Nanobody design against an alphaproteobacterial spore coat protein U/FanG domain-containing protein

The starting design was a 115-residue nanobody (VHH) that sat across several strands and neighbouring loops of the target, a spore coat protein U/FanG domain-containing protein from Alphaproteobacteria. All structures and binding outcomes here were computed by a model, and none was measured. Residues are numbered sequentially along each chain, without an antibody numbering scheme.

Target sequence: MKPYLAHIGIAALGCVLIADPAAAQQSTQFQVSMTIQAECRLTSASDLAFGNTGVIQAAITSTSTIGVQCTNTTPYNIGLNAGAGTGATVAARRLTSGAGATVVYELFRDPARSQIWGNTPGTDTLAGIGNGAVQSLTVYGRVPAQTTPAAGSYTDTVQVTVTY

Starting nanobody: QVQLVESGGGLVQAGGSLRLSCAASGFTAALTVIAWYRQAPGKEREWVAAITSYEDLIKYADSVKGRFTISRDNAKNTVYLQMNSLKPEDTAVYYCYVKLEGKYWGQGTQVTVSA

Co-folded model of the target and the binder:
């Protein structure tokens, strides 16, 4: 006679359902928005000093920096005017003394000083593209050898323009 | 007069290639930033790529990096966009753009990429 049975108190796995599934959820949403327009800012323009000299028998060079910050991907042009010297051009800028004497100087956008930095987009401006950060641009200056005018202080003011 | 004229668009299957041209007149392209934009139906115009006078100033949108190549032929005053491994999401009208004293756009060229 074989005894039998395995009655198995199968634990009611249904009791495990006390942890409700998180299937009954309600959700909604709202939009948050912002519009960023293309913009450039000139953040800085350092002075360019050729320093002290006597007779200008050889070229004198110096540099300065211009900081520009444009929204990412924004094409821009940086222009330099001819300065305030009487009869100046972007190819022949003039430092001027209080007595009206002048020294010719040049500004370039390249370290070899072969490309005049002027003020006409598509011709002689520095063309760049914004990356959202401040970009530091170098102004390359030169005073060529020339007949040296009277001793004194010689200055000019150059306007920087960003177009975008 | 400043003018930009796009060409080279068309219908291509996914994985295919197209070369777009942007012929510039009235200014020297090598002395500016020339940018490519695209506009899909019902979407805003989006920037794709740009080229300046120096090679290390070439920029691409993340969505096209490694697939698109921008270049310039200075003798022809023309900028190119080589588009490889095209996807259906590249379907758009493609425009070239320059900022001088004013803003100048080409008329656009249609690119359609079929699945």
């Amino acid at each position: 006679m074989k005894p039998y049975l395995a009655h198995i108190g199968i634990a009611a796995l249904g009791c495990v359902l006390i942890a409700d599934p998180a299937a009954a959820q309600q959700s909604t949403q709202f939009q948050v928005s912002m519009t960023i327009q293309a913009e450039c800012r000139l953040t800085s323009a350092s002075d360019l000093a050729f320093g002290n000299t006597g007779v200008i028998q050889a070229a004198i060079t110096s540099t300065s920096t211009i900081g520009v910050q444009c929204t990412n991907t924004t094409p821009y042009n940086i222009g330099l005017n001819a300065g305030a010297g009487t009869g100046a051009t972007v190819a022949a800028r003039r430092l001027t003394s209080g007595a009206g004497a002048t020294v010719v100087y040049e500004l370039f956008r390249d370290p070899a000083r072969s490309q005049i930095w002027g003020n006409t987009p598509g011709t002689d401006t520095l063309a760049g593209i914004g990356n959202g950060a401040v970009q530091s641009l170098t102004v390359y200056g030169r005073v060529p050898a020339q007949t040296t005018p009277a001793a004194g202080s010689y200055t000019d003011t150059v306007q920087v323009t960003v177009t975008y | 007069q400043v003018q930009l004229v796009e060409s080279g668009g068309g219908l291509v299957q996914a994985g295919g290639s197209l070369r777009l041209s942007c012929a510039a007149s009235g200014f020297t392209a090598a002395l500016t930033v020339i940018a490519w934009y695209r506009q899909a139906p019902g979407k805003e115009r989006e920037w794709v790529a740009a080229i300046t006078s120096y090679e290390d100033l070439i920029k691409y949108a993340d969505s096209v990096k490694g697939r698109f190549t921008i270049s310039r032929d200075n003798a022809k005053n023309t900028v190119y966009l080589q588009m490889n491994s095209l996807k259906p999401e590249d379907t758009a009208v493609y425009y070239c753009y320059v900022k001088l004293e004013g803003k100048y756009w080409g008329q656009g060229t249609q690119v359609t990429v079929s699945a």

In CDR1, Leu31 lay against the target's Gly122 and Thr123, and Val33 against its Pro75, Ala127 and Gly128. Framework Trp47 met target Thr73 and Ile129, and Lys59 of CDR2 also reached Ile129. In CDR3, Tyr97 rested on target Pro75, Leu100 and Glu101 on Pro121, and Lys99 on Thr163 and Tyr164, with hydrogen bonds to Asn77 and Tyr164. Edits always refer to nanobody residues. Each variant was made from the current lead, initially this design, and compared with it.

The first variant combined Val33His, Thr52Tyr and Lys59Met. Val33 had covered the target's Pro75, Ala127 and Gly128, Thr52 had grazed Ala127, and Lys59 had leaned on Ile129. The result was a large predicted loss. The model could not place the variant with confidence, so its contacts are unknown. Two bulky rings may have crowded the target's strands, but no single edit could be blamed.

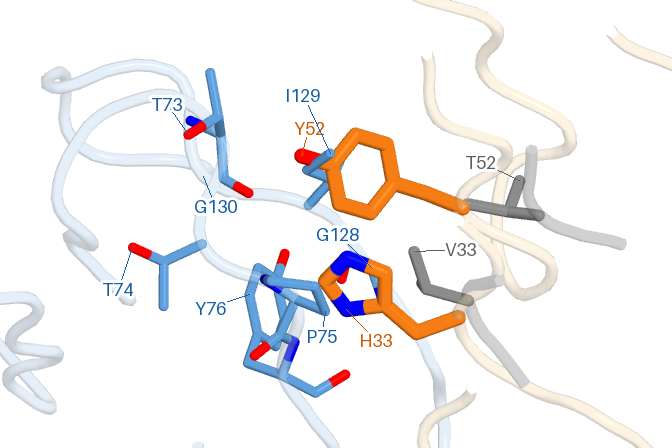
Val33His and Thr52Tyr, laid onto the earlier pose near target Pro75, Gly128 and Ile129, with old side chains gray, new ones orange and target residues blue. Here and below, any dashes link polar atoms that lie close in one sampled model; the text follows the consensus of the predictions, so the two can differ.

Leu31Asn changed the CDR1 residue that lay against the target's Gly122 and Thr123. It was predicted to improve binding and became the current lead. Asn31 stayed against Thr123 and hydrogen-bonded to its backbone. Exposed loop backbone offers polar partners that leucine cannot use, which probably favored the amide.

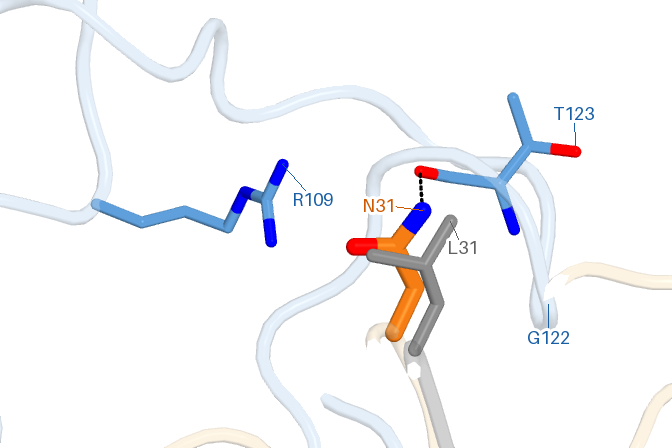
Leu31Asn beside target Arg109, Gly122 and Thr123.

Lys103Tyr replaced a CDR3 residue that only brushed the target's Tyr164. The variant scored far below the current lead and was dropped. Tyr103 made the same marginal contact, so the contacts did not explain the loss.

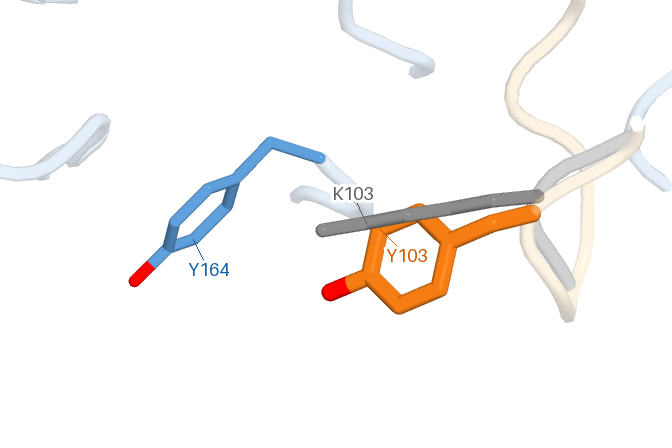
Lys103Tyr near target Tyr164.

Leu57Glu put a charge at a CDR2 position that had no consistent contact with the target. Predicted binding was essentially unchanged, and the edit was not kept. Glu57 found no lasting partner either, although the nanobody's Thr52 now met target Gly128. The position probably lay far enough out to accept either side chain.

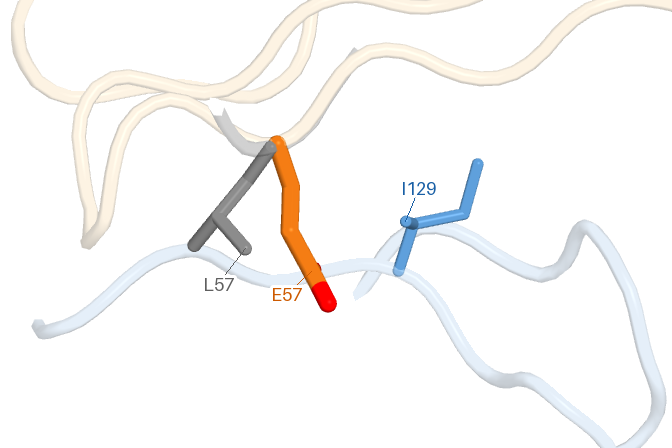
Leu57Glu near target Ile129.

Glu101Arg reversed the charge of a CDR3 residue resting on the target's Pro121. It scored about level with the current lead, which stayed in place. Arg101 rested on the same proline, suggesting that this contact depended little on charge.

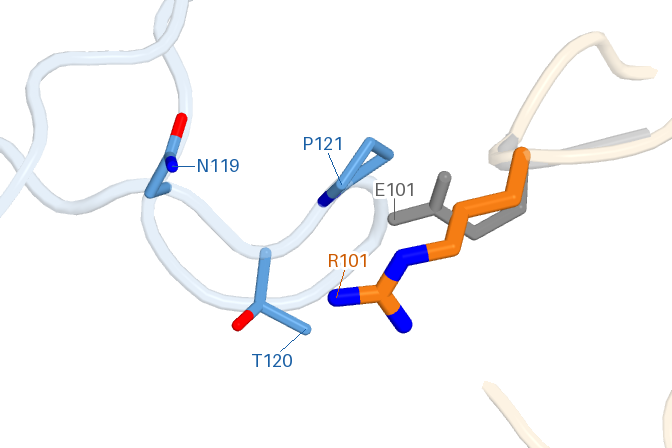
Glu101Arg with target Asn119, Thr120 and Pro121.

Thr52Ala shortened a CDR2 side chain that, in the current lead, lay against the target's Ile129. This variant was predicted to bind more tightly and became the new lead. Ala52 kept the Ile129 contact, and the nanobody's Tyr54 gained a backbone-to-backbone hydrogen bond with target Ala127. Removing the branched side chain probably let CDR2 settle close enough to pair with the target strand.

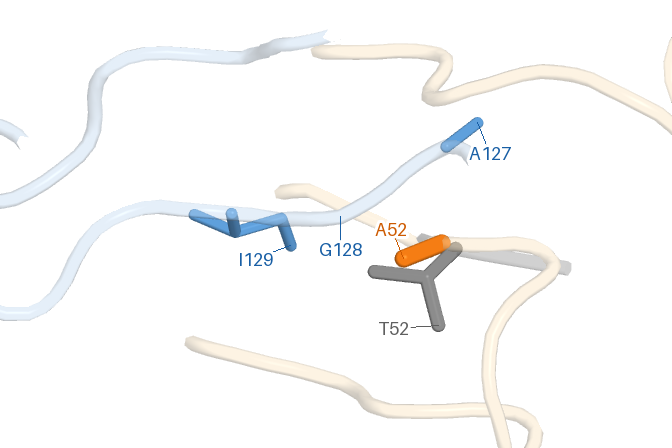
Thr52Ala against target Ala127, Gly128 and Ile129.

Lys99Leu altered a CDR3 residue that contacted the target's Thr163 and Tyr164 and made a backbone hydrogen bond to Asn77. The model found neither gain nor loss, and the lysine was retained. Leu99 preserved the Asn77 bond and the Tyr164 contact, exchanging Thr163 for Tyr76, while the nanobody's Asn31 added contact and a hydrogen bond with target Gly122. Backbone and hydrocarbon, which both residues offer, seemed to matter more at position 99 than charge.

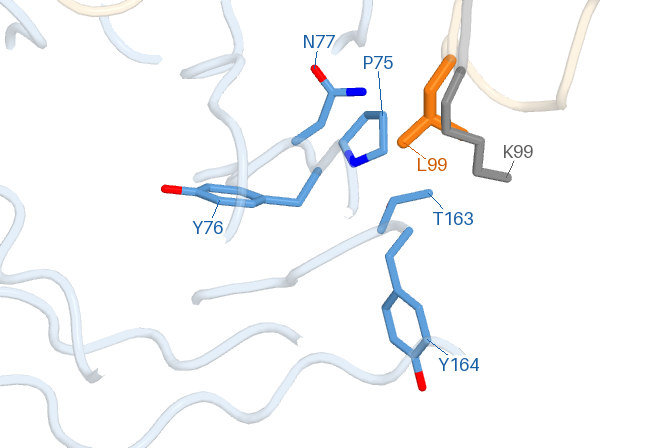
Lys99Leu among target Tyr76, Asn77, Thr163 and Tyr164.

Asn31Glu, Ala52Ile and Tyr97Leu were tried together. Asn31 had been hydrogen-bonded to the target's Thr123 backbone, Ala52 had sat against Ile129, and Tyr97 now only skimmed Pro75. By the model, the variant was much less likely to bind, and it was discarded. Glu31 traded its hydrogen bond for a salt bridge with target Arg109, Ile52 met Gly128 and Ile129, and Leu97 remained marginal. The nanobody's Trp47 and Lys99 gained contacts, but its Tyr54 lost the Ala127 bond and contact with Leu137, and its Val33 left Ile129. Displacement of CDR2 may have outweighed the gains, though this variant could not separate the edits.

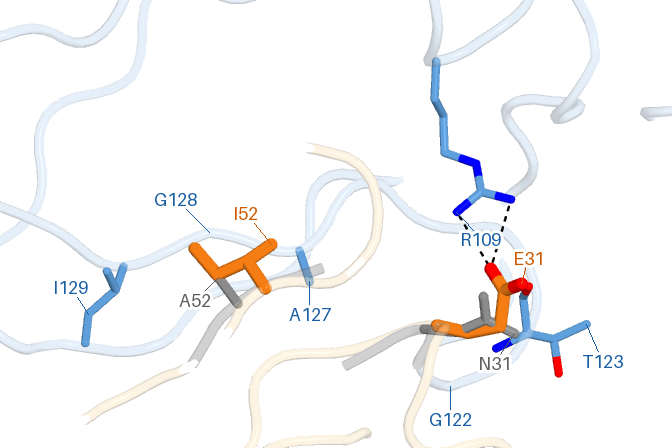
Asn31Glu and Ala52Ile with target Arg109, Thr123, Gly128 and Ile129.

Glu101Arg was then tried on the lead containing Ala52, where the glutamate still touched the target's Pro121. Once more there was no appreciable predicted change, and it was left out. Arg101 kept that contact and hydrogen-bonded to the backbone of target Asn119, while the nanobody's Thr32 met Gly122. A bond from a flexible, exposed side chain may barely repay the cost of ordering it and displacing water.

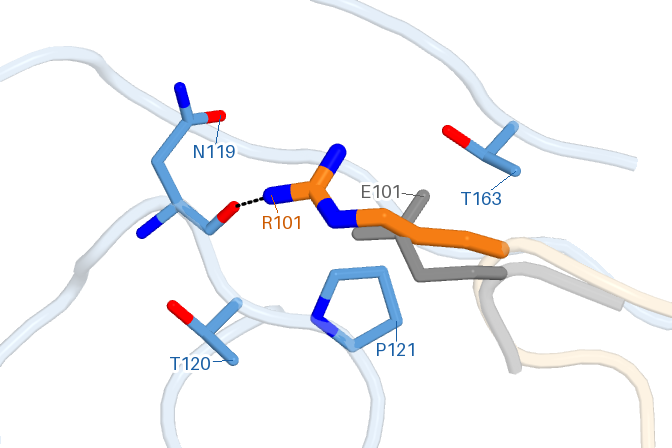
Glu101Arg beside target Asn119 and Pro121.

Ala50Val enlarged another CDR2 residue that lay against the target's Ile129. It was predicted to impair binding and was not adopted. Val50 still touched Ile129, but the nanobody's Lys59 no longer did. In this setting, the extra bulk may have disturbed how neighbouring side chains shared the isoleucine.

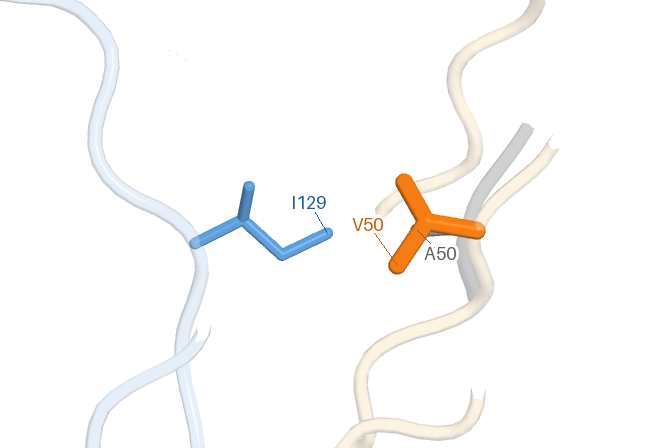
Ala50Val against target Ile129.

Tyr54Asp replaced the CDR2 residue that covered the target's Leu126 and Leu137 and paired with the Ala127 backbone. The variant was predicted to bind more weakly, so the tyrosine stayed. Asp54 held no lasting contact, even through its backbone, although the nanobody's Thr32 gained a hydrogen bond to target Asn77. A short, charged side chain suits a pair of leucines poorly, and the ring had probably helped hold the backbone pairing in place.

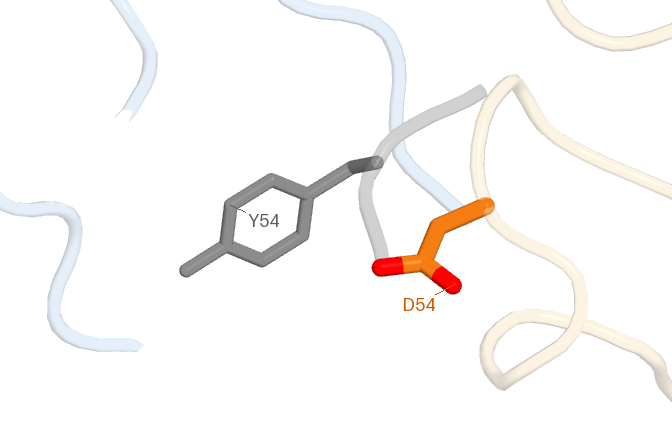
Tyr54Asp, with the old binder laid onto the new pose and no target residue close enough to be drawn.

Ala52Ile was next made alone, replacing the methyl group that sat against the target's Ile129. It scored far below the current lead and was set aside. Ile52 only grazed target Ala127 and Gly128. As in the earlier combination, the nanobody's Tyr54 lost its Ala127 bond and Leu137 contact, and its Val33 lost Ile129. This edit was therefore enough to cause a large predicted loss. With alanine also preferred to threonine, the likely explanation was that bulk at position 52 held CDR2 away from the strand.

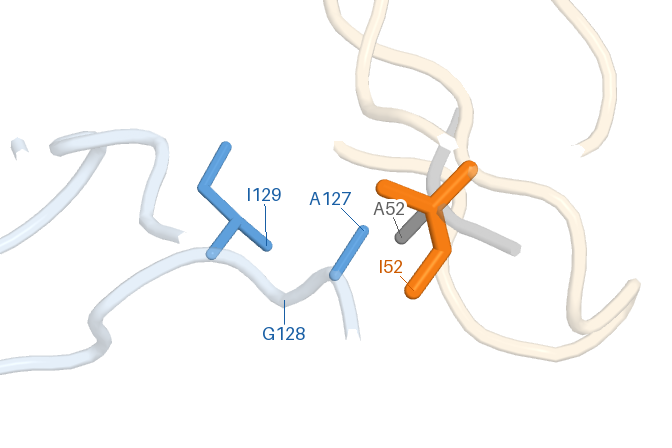
Ala52Ile beside target Ala127, Gly128 and Ile129.

Another variant combined Thr32Ser, Ala50Val and Leu57Glu. Thr32 had lightly touched the target's Gly122 and Ala127, while Ala50 and, in this lead, Leu57 both contacted Ile129. The combination gave a predicted gain and became the current lead. Each new residue kept its predecessor's contacts, while the nanobody's Phe27 gained target Gly122 and its Val33 lost Ile129. These small shifts did not clearly explain the gain. Ala50Val alone had scored below the same lead, Leu57Glu had been neutral in an earlier one, and Thr32Ser was never isolated, so the credit belonged to the set.

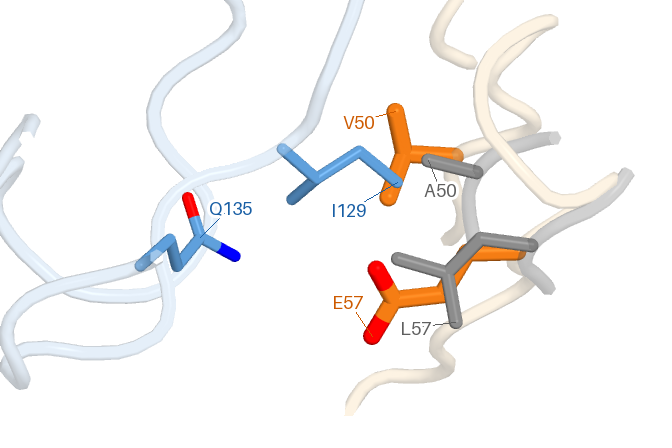
Leu57Glu and Ala50Val near target Ile129 and Gln135.

Val33Ser, Ser53Phe and Lys59Gln followed as a group. Val33 had lain over the target's Pro75, Ala127 and Gly128, and Ser53 had hydrogen-bonded to the Ala127 backbone. Lys59 had leaned on Ile129 and hydrogen-bonded to Asn72 and the Gly130 backbone. The edits were predicted to impair binding severely and were not kept. Ser33 retained Pro75 and bonded to the Gly128 backbone, Phe53 met Arg109 and Ala127 without a hydrogen bond, and Gln59 kept only the Gly130 bond. The nanobody's Asn31 gained a bond to target Arg109. Lost nonpolar contact and the lost bonds to Ala127 and Asn72 could all have contributed.

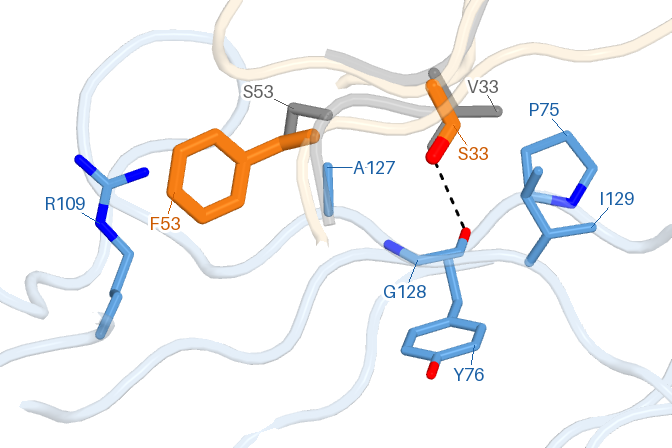
Val33Ser and Ser53Phe among target Pro75, Arg109, Ala127 and Gly128.

Tyr54Trp, Lys59Leu and Lys103Met were also combined. Tyr54 had engaged the target's Leu126, Ala127 and Leu137, Lys59 had spanned Asn72, Ile129 and Gly130, and Lys103 had brushed Tyr164. The variant scored below the current lead, which was retained. Trp54 kept the tyrosine's interactions and added target Gln135, but Leu59 only skimmed Thr73 and Ile129, and Met103 had no steady partner. Elsewhere on the nanobody, Asn31 bonded to target Arg109, Val33 regained Ile129, and Glu101 left Pro121. Losing the hydrogen bonds of Lys59 was a plausible cause, although no variant tested that alone.

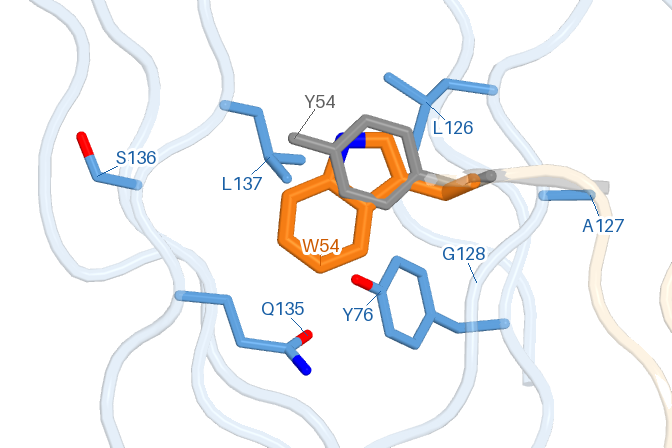
Tyr54Trp with target Leu126, Ala127, Gln135 and Leu137.

The best design overall carried Leu31Asn, Thr32Ser, Ala50Val, Thr52Ala and Leu57Glu. It scored far above the starting design, and its predicted interface was confident.

Final nanobody: QVQLVESGGGLVQAGGSLRLSCAASGFTAANSVIAWYRQAPGKEREWVAVIASYEDEIKYADSVKGRFTISRDNAKNTVYLQMNSLKPEDTAVYYCYVKLEGKYWGQGTQVTVSA

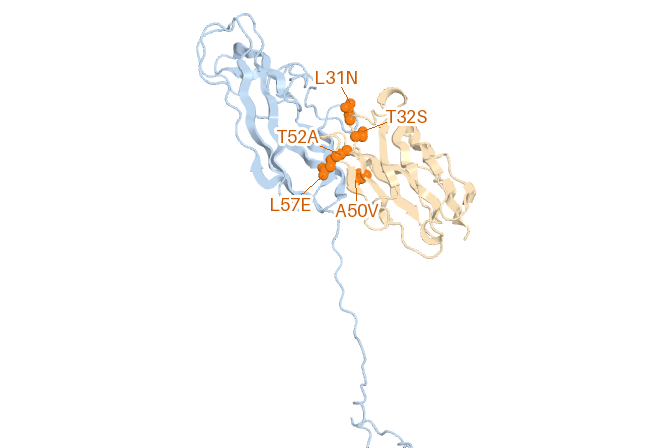
The final complex, with the target pale blue, the nanobody pale orange and side chains that differ from the start as orange spheres.

The predictions favored a binder that fitted closely along the target's Leu126 to Gly130 strand. That meant a small residue at nanobody position 52 and an aromatic ring at 54, covering target Leu126 and Leu137 while its backbone paired with Ala127, which Ser53 also bonded. Val50, Glu57 and Lys59 gathered around target Ile129, though the valine was favored only alongside other edits. At the target's Gly122 and Thr123 loop, the model preferred asparagine at position 31, able to bond to backbone. Val33 over target Pro75 and Lys59 bonded to Asn72 and Gly130 looked worth keeping, but were only changed in combinations. CDR3 held target Asn77, Pro121 and Tyr164, accepting lysine or leucine at 99 and either charge at 101. The predictions argued against bulk at 52, aspartate at 54, tyrosine at 103, and counting on an extra salt bridge or hydrogen bond to make up for a poorer fit.